Sequence changes in an antibody Fv against a bacterial metallopeptidase family protein

We begin with an antibody Fv, modelled with its heavy chain lying across a loop and neighbouring helices of a bacterial metallopeptidase family protein.

The starting design was: VH: EVQLVESGGGLVQPGRSLRLSCTASGFTFELYTMSWVRQAPGKGLEWVAEINTLFRYYHTEYAESVKGRFTISRDDSKSIVYLQMNSLRTEDTALYYCTRNRQYYPHTPPEDYGDSIVWGKGTTVTVSS VL: DIQMTQSPSSVSASVGDRVTITCRASQSIDNYLNWYQQKPGKAPKLLIYAASNLQSGVPSRFSGSGSGTDFTLTISSLQPEDFASYFCQQYFDTPYTFGGGTKVEME

The target was: METIEFEKLAARAMRRLPRWFRERLDNVVVTVRPAPTRAQAARFGRGLLGLYEGVPLLDRGAFYSGAMPDKITLFKSNIEAGCADAGEVEAKVRHTLMHEIAHHFGMSDEELLEKGLY

Backbone model:
């Protein structure tokens, strides 16, 4: 689908997240890229669906003129792969966001399996 | 105790199909990327395909030499990974190993990768007239 | 595809010798490199991961070094059980290609 349509689905997926996840997105920017960079793919795999990036306030130092929000990047081509329709794309975006938020706040994949959050 | 047992190899004619299976035990199968590596008689190792976990929606990658002919798949409920091999060629003749690997995440340094790697004993595929 | 050029293709050596094997990648792979040992009729056994980390249970006479494009496996004092073939593998990007191998054989 077109990038604009994908972004609209992403916005809808964000509104449909469970409360615990929505609260953790209040200060997070969600962006869309066509694919991971080569460096990202090497570190995290070519099938990378999303990536949470944040800089702790202590790492910003005295030279930092303003705080940037944390960022989740969605990798559009990898998310769309294997989807039959827009409903499947939206579900995959929602699961990707949940997975990235869960990992950033300390849940392992093993814990996600145990809790059925996948 | 961690084990990978391949099966389904045999002698087949060119153009025919064969399905390999790899049964895993001794670990939580759902958490690992699984792959196939082959070794032709007297030759080096060639990576063939991989399949990722549910958390990557079972993303697959293939070597160019097998793309469009081979399909990797997995059944997490049975802890089995498969390799469906269609349109077999004589150059597909090899010992096929199943391997276990781990998907890297931002919090998983590459130094932990080695503890995740496991190889099976392999199953032989011979494609000849 | 990332090509891995391994040399030498074979080494004749005696017990106690220092053996050095090299791999060169066609592009930078950072430290995303494994070294394997393979004996006839057996599956490969991991020796070194992330270019320099010794796998659990592997003797300390094995060591790995390098980053970027040039990598080295060293056996500081060859033992009888070390006569085998050795392979590098990059896992920087798919396909995760192997070097052509080095056969270490008794002189």
């Amino acid at each position: 689908m077109e990038t604009i349509e994908f972004e609209k689905l992403a916005a809808r997926a964000m509104r449909r997240l469970p409360r615990w996840f929505r609260e953790r997105l209040d200060n997070v920017v969600v962006t869309v890229r066509p694919a991971p960079t080569r460096a990202q793919a090497a570190r995290f795999g070519r099938g990378l669906l999303g990536l949470y990036e944040g800089v702790p306030l202590l790492d910003r130092g005295a030279f930092y003129s303003g705080a940037m929000p944390d960022k989740i990047t969605l990798f559009k081509s990898n998310i769309e792969a294997g989807c039959a329709d827009a409903g499947e794309v939206e579900a995959k975006v929602r699961h990707t966001l949940m997975h990235e938020i869960a990992h950033h706040f300390g849940m392992s994949d093993e814990e996600l399996l145990e809790k059925g959050l996948y | 105790e961690v084990q990978l047992v391949e099966s389904g190899g045999g002698l087949v004619q060119p153009g025919r199909s064969l399905r390999l299976s790899c049964t895993a035990s001794g670990f939580t199968f759902e958490l690992y990327t699984m792959s196939w590596v082959r070794q032709a008689p007297g030759k080096g190792l060639e990576w063939v395909a991989e399949i990722n976990t549910l958390f990557r929606y079972y993303h697959t990658e293939y070597a160019e030499s097998v793309k469009g002919r081979f399909t990797i798949s997995r059944d997490d409920s049975k802890s089995i990974v498969y390799l469906q091999m269609n349109s077999l060629r004589t150059e597909d003749t090899a010992l096929y190993y199943c391997t276990r690997n781990r998907q890297y995440y931002p919090h998983t340094p590459p130094e932990d990768y080695g503890d995740s790697i496991v190889w099976g004993k392999g199953t032989t595929v011979t494609v000849s007239s | 595809d990332i090509q891995m050029t391994q040399s030498p293709s074979s080494v004749s050596a005696s017990v106690g010798d220092r053996v050095t094997i090299t791999c060169r990648a066609s592009q930078s792979i950072d430290n995303y490199l494994n070294w394997y040992q393979q004996k006839p009729g057996k599956a490969p056994k991991l020796l070194i991961y992330a270019a320099s980390n010794l796998q659990s249970g592997v003797p300390s006479r094995f060591s790995g070094s390098g980053s970027g494009t040039d990598f080295t496996l060293t056996i500081s004092s060859l033992q009888p059980e070390d006569f085998a073939s050795y392979f590098c593998q990059q896992y920087f990007d798919t396909p995760y290609t192997f070097g052509g191998g080095t056969k270490v054989e008794m002189e």

All the structures and binding effects that follow were predicted by computation, and none was measured. Binder residues carry H: or L: for the heavy or light chain, target residues have no prefix, and numbering is sequential along each chain.

In CDR-H2, H:Phe55 rested among His99, Asp109, Leu112, Leu113 and Tyr118, while H:Arg56 and H:Tyr57 reached the target loop at Leu48 and Leu49. From CDR-H3, H:Tyr105 met His99 and Asp109, and H:Pro106 met Phe44 and Leu51. The target's Arg46 formed salt bridges with H:Glu61 and L:Asp93. A script chose the changes, and each candidate was compared with the parent sequence, meaning the best design up to that point.

1. H:R56K/H:Y105D was predicted to be strongly deleterious. H:Arg56 had hydrogen-bonded to the Phe44 backbone and lain against Leu48, while H:Tyr105 had hydrogen-bonded to Asp109. The candidate could not be placed reliably on the target. Lysine keeps the charge but lacks arginine's broad hydrogen-bonding group, and an aspartate near Asp109 might be repelled, so either change could have been responsible.

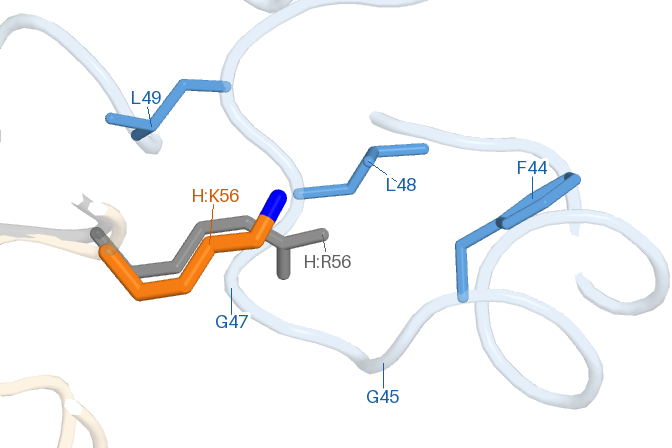
H:R56K is shown with the old side chain in gray, the new one in orange and target residues, including Phe44 and Leu48, in blue. Here and below, any dashes link polar atoms that lie close in one sampled model; only those that persist from model to model count as bonds in the text.

2. H:P106T/L:Y91I scored below the parent sequence. Proline had fitted against Phe44 and Leu51, whereas threonine only grazed them and Arg43. L:Tyr91 had made no consistent contact, and isoleucine merely brushed Ala42. Looser packing on a hydrophobic patch is a plausible cause, although the light-chain change may have contributed.

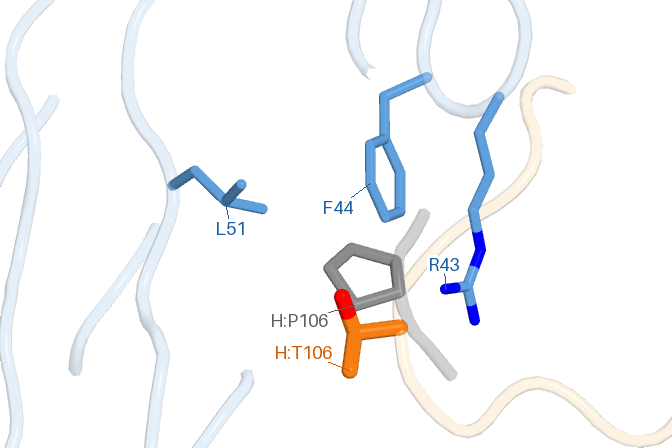
H:P106T is shown beside target Arg43, Phe44 and Leu51.

3. With H:Y57K/H:Y104P, predicted affinity was much lower. H:Tyr57 had nestled against Leu49, Lys92 and His95, hydrogen-bonding to the histidine, while H:Tyr104 had only skimmed Arg43 and Phe44. No dependable binding arrangement emerged. Lysine would put a positive charge near Lys92 in place of an aromatic ring, and proline might also have distorted CDR-H3.

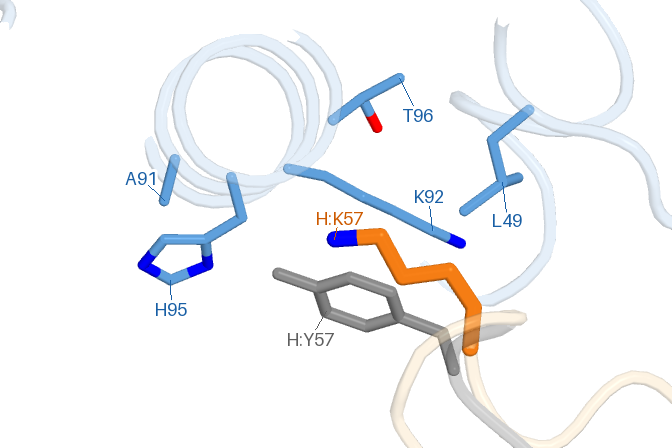
H:Y57K is shown near target Leu49, Lys92 and His95, with the candidate overlaid on the earlier design's pose.

4. H:R56L/H:Q103Y was expected to reduce affinity sharply. Leucine could in principle pack beside Leu48, but its side chain cannot supply arginine's hydrogen bond to the Phe44 backbone. H:Gln103 had no regular partner on the target. The new complex was too uncertain to read, so the missing bond is only a possible explanation.

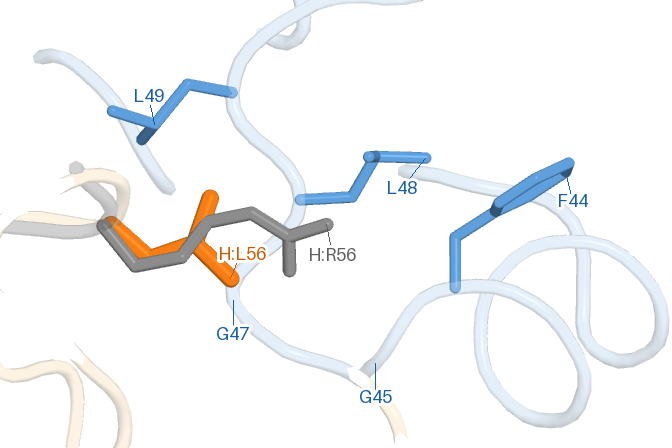
H:R56L is shown with target Phe44, Gly47 and Leu48.

5. H:R56H/H:H107S scored far below the parent sequence. H:His107 had made no lasting contact, so the direct interactions at stake were again those of H:Arg56 with Phe44 and Leu48. The candidate's position on the target was unresolved. Histidine can donate a hydrogen bond but may be too short here, and an indirect effect of the serine cannot be excluded.

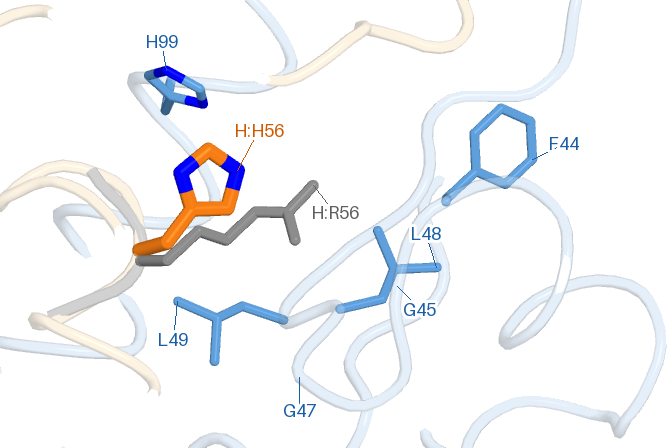
H:R56H is shown among target Phe44, Leu48 and His99.

6. For H:Y57R/H:P106N, the prediction was a large loss of affinity. The pair removed both the tyrosine lying against Leu49, Lys92 and His95 and the proline touching Phe44 and Leu51, and no trustworthy placement remained. Both sites offer nonpolar surface, which probably suits those rings better than charged or polar replacements.

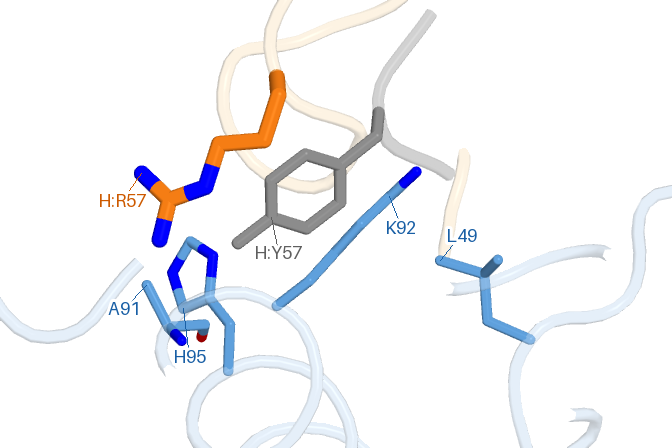
H:Y57R is shown with target Leu49, Ala91, Lys92 and His95.

7. L:Y32N/L:D93N was predicted to be highly deleterious. L:Tyr32 had made only glancing contact with Arg43, but L:Asp93 had formed a salt bridge with Arg46. Asparagine preserves aspartate's size while removing its charge, which makes that bridge the natural suspect. With paired changes and no reliable model of the complex, this remains an inference.

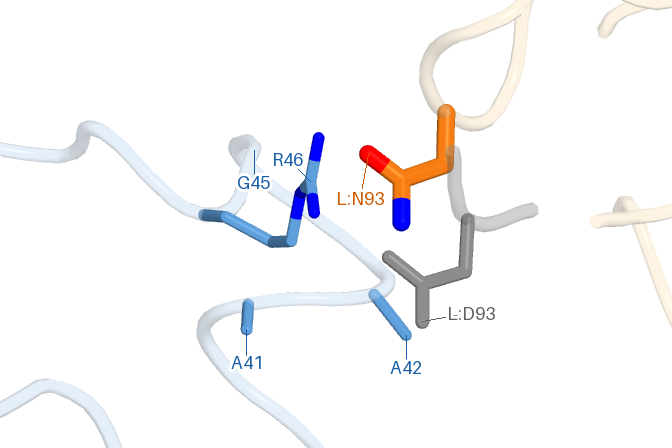
L:D93N is shown near target Ala42, Gly45 and Arg46.

8. Predicted affinity fell steeply with H:Y104G/L:T94Y. H:Tyr104 had just reached Arg43 and Phe44, and L:Thr94 had just reached Arg46, yet the candidate had no well-defined bound position. Such faint contacts do not explain the loss. Glycine may have loosened CDR-H3, or the added tyrosine may have fitted poorly in this setting.

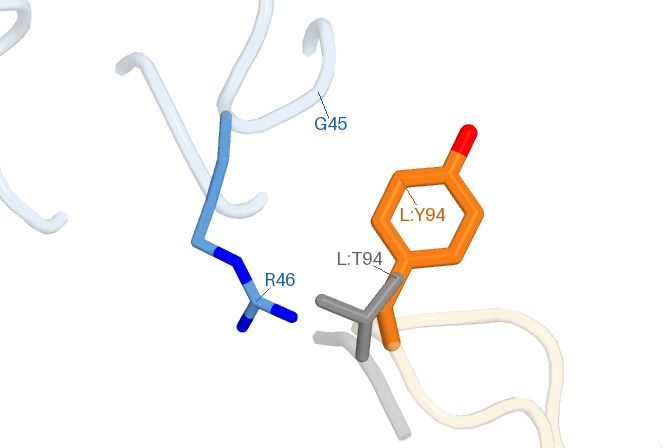
L:T94Y is shown beside target Gly45 and Arg46.

9. H:R56K/H:Y105G was expected to reduce affinity greatly. The arginine bonded to the Phe44 backbone was replaced, the ring against His99 and Asp109 was removed, and the binding geometry became uncertain. Compare the first candidate: glycine carries no charge, so repulsion from Asp109 cannot explain both results. The lysine, the missing tyrosine or both could.

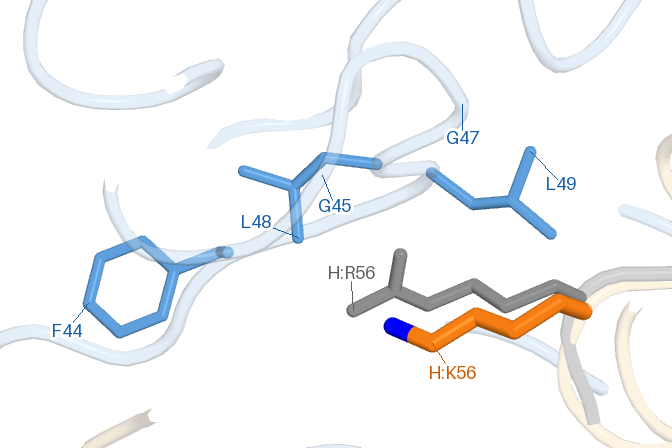
H:R56K is shown with target Phe44, Gly45, Gly47, Leu48 and Leu49.

10. H:N52D/H:Y104H was predicted to be strongly beneficial, and both changes entered the parent sequence. Where tyrosine had hardly engaged, H:His104 settled against Phe44 and Gly45 and hydrogen-bonded to the Phe44 backbone. Elsewhere, L:Gln27 gained a hydrogen bond to Arg38 and L:Tyr32 met Ala42, while H:Tyr57 lost its packing against His95 and H:Tyr105 its bond to Asp109. The smaller polar ring seems to have allowed a closer fit to the target backbone. Neither H:Asn52 nor H:Asp52 touched the target consistently, but that change may have helped indirectly.

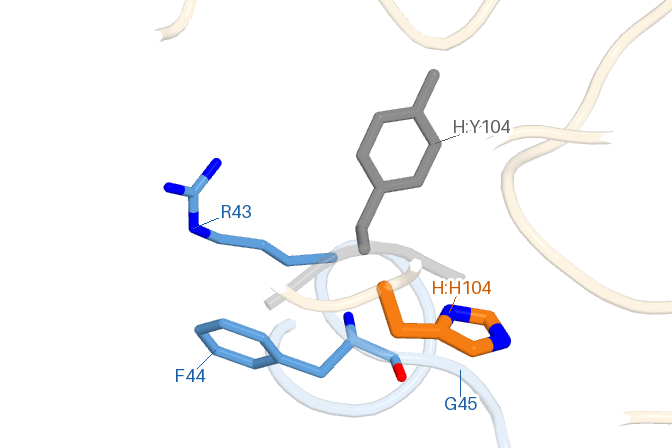
H:Y104H is shown next to target Arg43, Phe44 and Gly45.

11. H:R56T/L:Y32S scored far below the new parent sequence. Threonine touched Gly47 but kept neither the Phe44 hydrogen bond nor the Leu48 contact, and serine gave up tyrosine's packing against Ala42 and Arg43. The effects spread: H:His104 lost its packing with Phe44, and H:Tyr105 moved from target His103 to Leu51. New contacts of H:His59 with Arg46 and H:Pro106 with target His103 apparently did not compensate. Both replacements were probably too short for their sites.

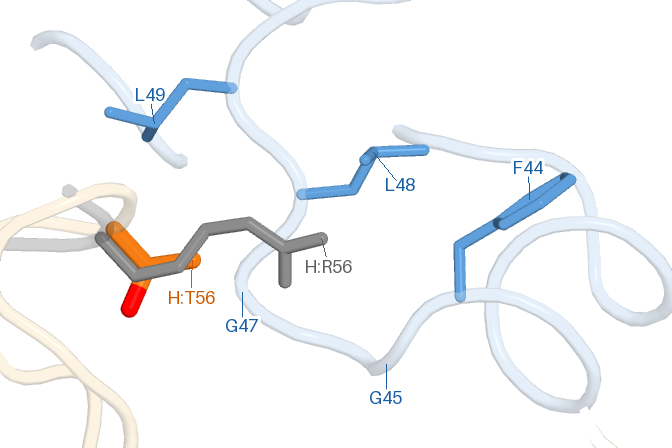
H:R56T is shown near target Phe44, Gly47 and Leu48.

12. With H:L31D/L:F92V, predicted affinity was far lower. H:Leu31 had lain against Asp109, Glu110 and Leu113, and L:Phe92 against Arg38 and Ala42. No convincing complex was obtained. Aspartate would bring negative charge to an already acidic patch, and valine offers less reach and surface than phenylalanine, so both are plausible liabilities.

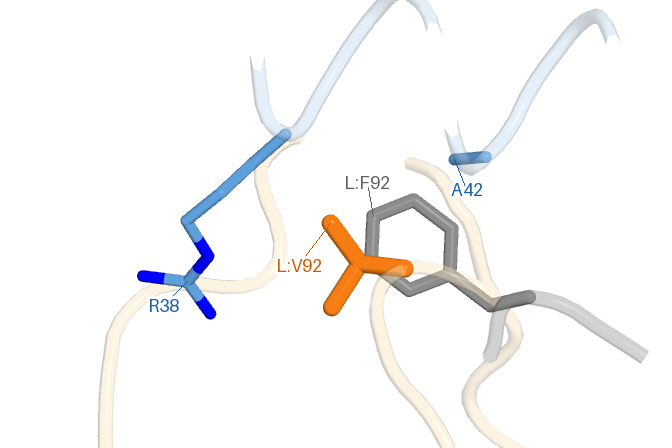
L:F92V is shown with target Arg38 and Ala42.

13. H:Y57P/H:Y105N was predicted to be severely deleterious. In the parent sequence, H:Tyr57 contacted Leu49 and Lys92 and hydrogen-bonded to His95, while H:Tyr105 leaned on target His103. The candidate could not be positioned with confidence. Losing the aromatic surfaces may have been enough, and proline could also have bent CDR-H2 out of shape.

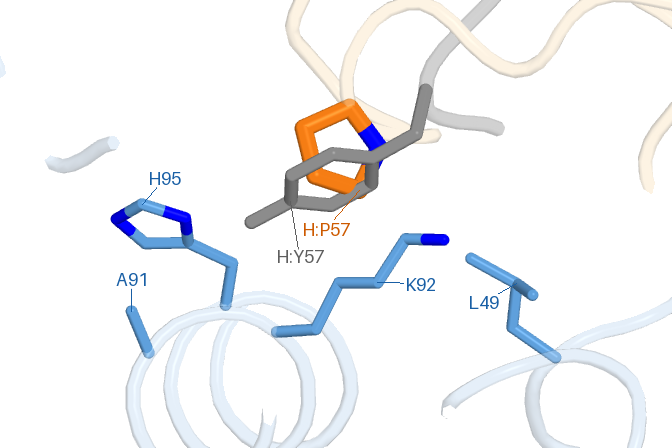
H:Y57P is shown beside target Leu49, Lys92 and His95.

14. H:H104S/L:T94Y was expected to reduce affinity. Serine retained none of histidine's steady contacts with Phe44 and Gly45. L:Thr94 had by now acquired a hydrogen bond to Arg46, and tyrosine stayed engaged there, packing against the arginine and bonding to it through its own backbone. The lost histidine therefore looks the likelier cause, since serine is polar but has no ring to lay on this surface.

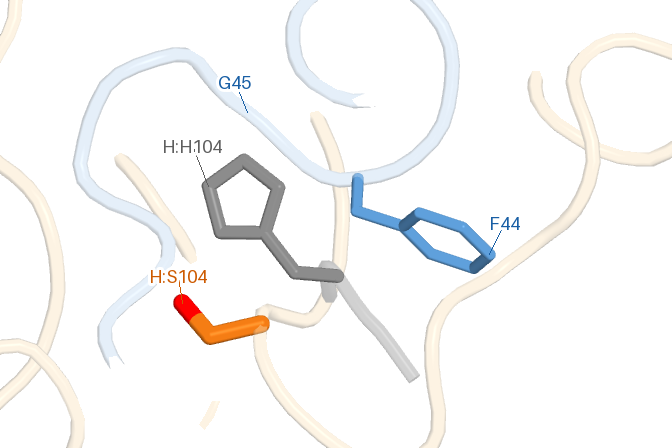
H:H104S is shown with target Phe44 and Gly45.

15. H:N101R/L:T94Y was predicted to be neutral, and the parent sequence was kept. Neither H:Asn101 nor H:Arg101 held a target contact. L:Tyr94 traded threonine's hydrogen bond for packing against Arg46, H:Pro106 gained contact with Leu51, and H:His107 bonded to the target's His104. Tyrosine was thus tolerable in this pairing, which supports, without proving, a role for heavy-chain position 104 in the losses of candidates 8 and 14.

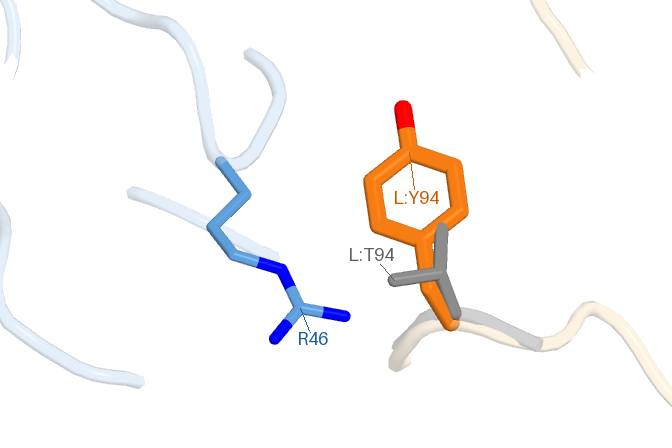
L:T94Y is shown next to target Arg46.

16. H:E30R/H:N101P was expected to enhance affinity, and both changes were carried forward. H:Glu30 had scarcely reached Leu113, whereas arginine lay against it. H:Arg56 added contact with Gly47, and H:Tyr105 left target His103. Arginine's long chain may suit the leucine, and its charge may suit the nearby Asp109 and Glu110, although no salt bridge appeared. H:Pro101, like the asparagine before it, had no stable contact but might have stiffened CDR-H3, so the credit cannot be assigned to either change alone.

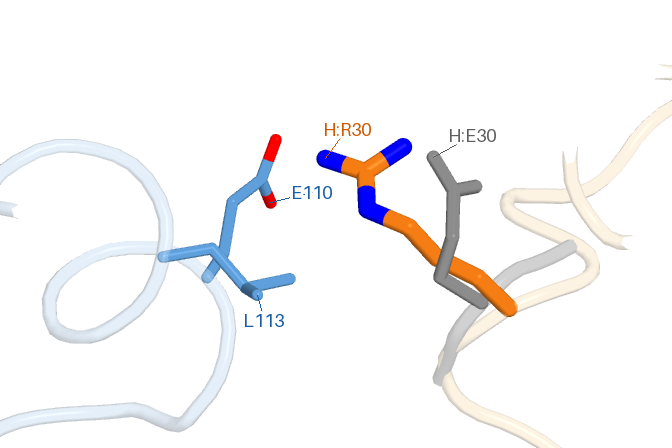
H:E30R is shown near target Glu110 and Leu113.

That brings us to the best design overall, H:E30R/H:N52D/H:N101P/H:Y104H, which scored far above the start and had a confidently modelled interface.

Its sequence was: VH: EVQLVESGGGLVQPGRSLRLSCTASGFTFRLYTMSWVRQAPGKGLEWVAEIDTLFRYYHTEYAESVKGRFTISRDDSKSIVYLQMNSLRTEDTALYYCTRPRQHYPHTPPEDYGDSIVWGKGTTVTVSS VL: DIQMTQSPSSVSASVGDRVTITCRASQSIDNYLNWYQQKPGKAPKLLIYAASNLQSGVPSRFSGSGSGTDFTLTISSLQPEDFASYFCQQYFDTPYTFGGGTKVEME

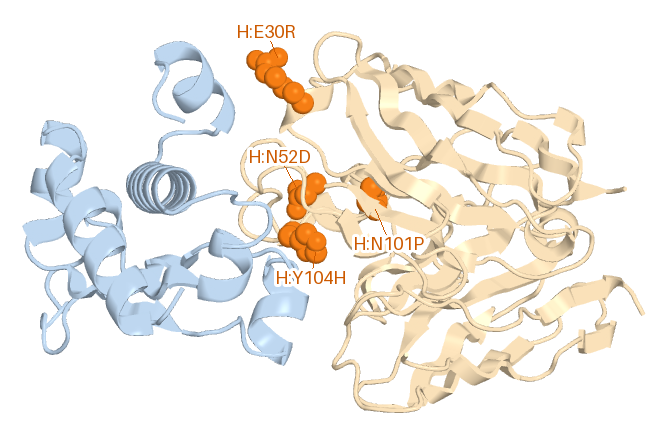
The whole final complex is shown with the target in pale blue, the binder in pale orange and the side chains that differ from the start as orange spheres.

So what does this target want from a binder? The predictions favor a close fit along Ala42 to Leu49, with hydrogen bonds to the exposed backbone. In the final model, the long side chain of H:Arg56 bonded to the backbone of Phe44, and the compact polar ring of H:His104 to that of Gly45. H:Arg102 and the main chain of H:Tyr105 did likewise at Ala42 and Arg43. Target Arg46 was held by the acidic H:Glu61 and L:Asp93, with help from L:Thr94.

Around that stretch, the predictions favor rings and nonpolar surface: H:Tyr57 against Leu49 and Lys92 with its bond to His95, H:Tyr105 and H:Pro106 on Phe44, and L:Tyr32 and L:Phe92 on Ala42. Facing the acidic helix, they favor H:Arg30 and the nonpolar H:Leu31. H:Phe55 kept its broad aromatic contact there, although it was never varied. H:Asp52 and H:Pro101 are worth retaining as members of the favorable pairs, despite having no steady contacts.

Since every change came paired, advice on single positions is inferred. With that caution, the predictions argue against shortening H:Arg56, removing the rings of H:Tyr57, H:His104, H:Tyr105 or H:Pro106, shrinking L:Tyr32 or L:Phe92, neutralizing L:Asp93, or placing an acid opposite Asp109 and Glu110.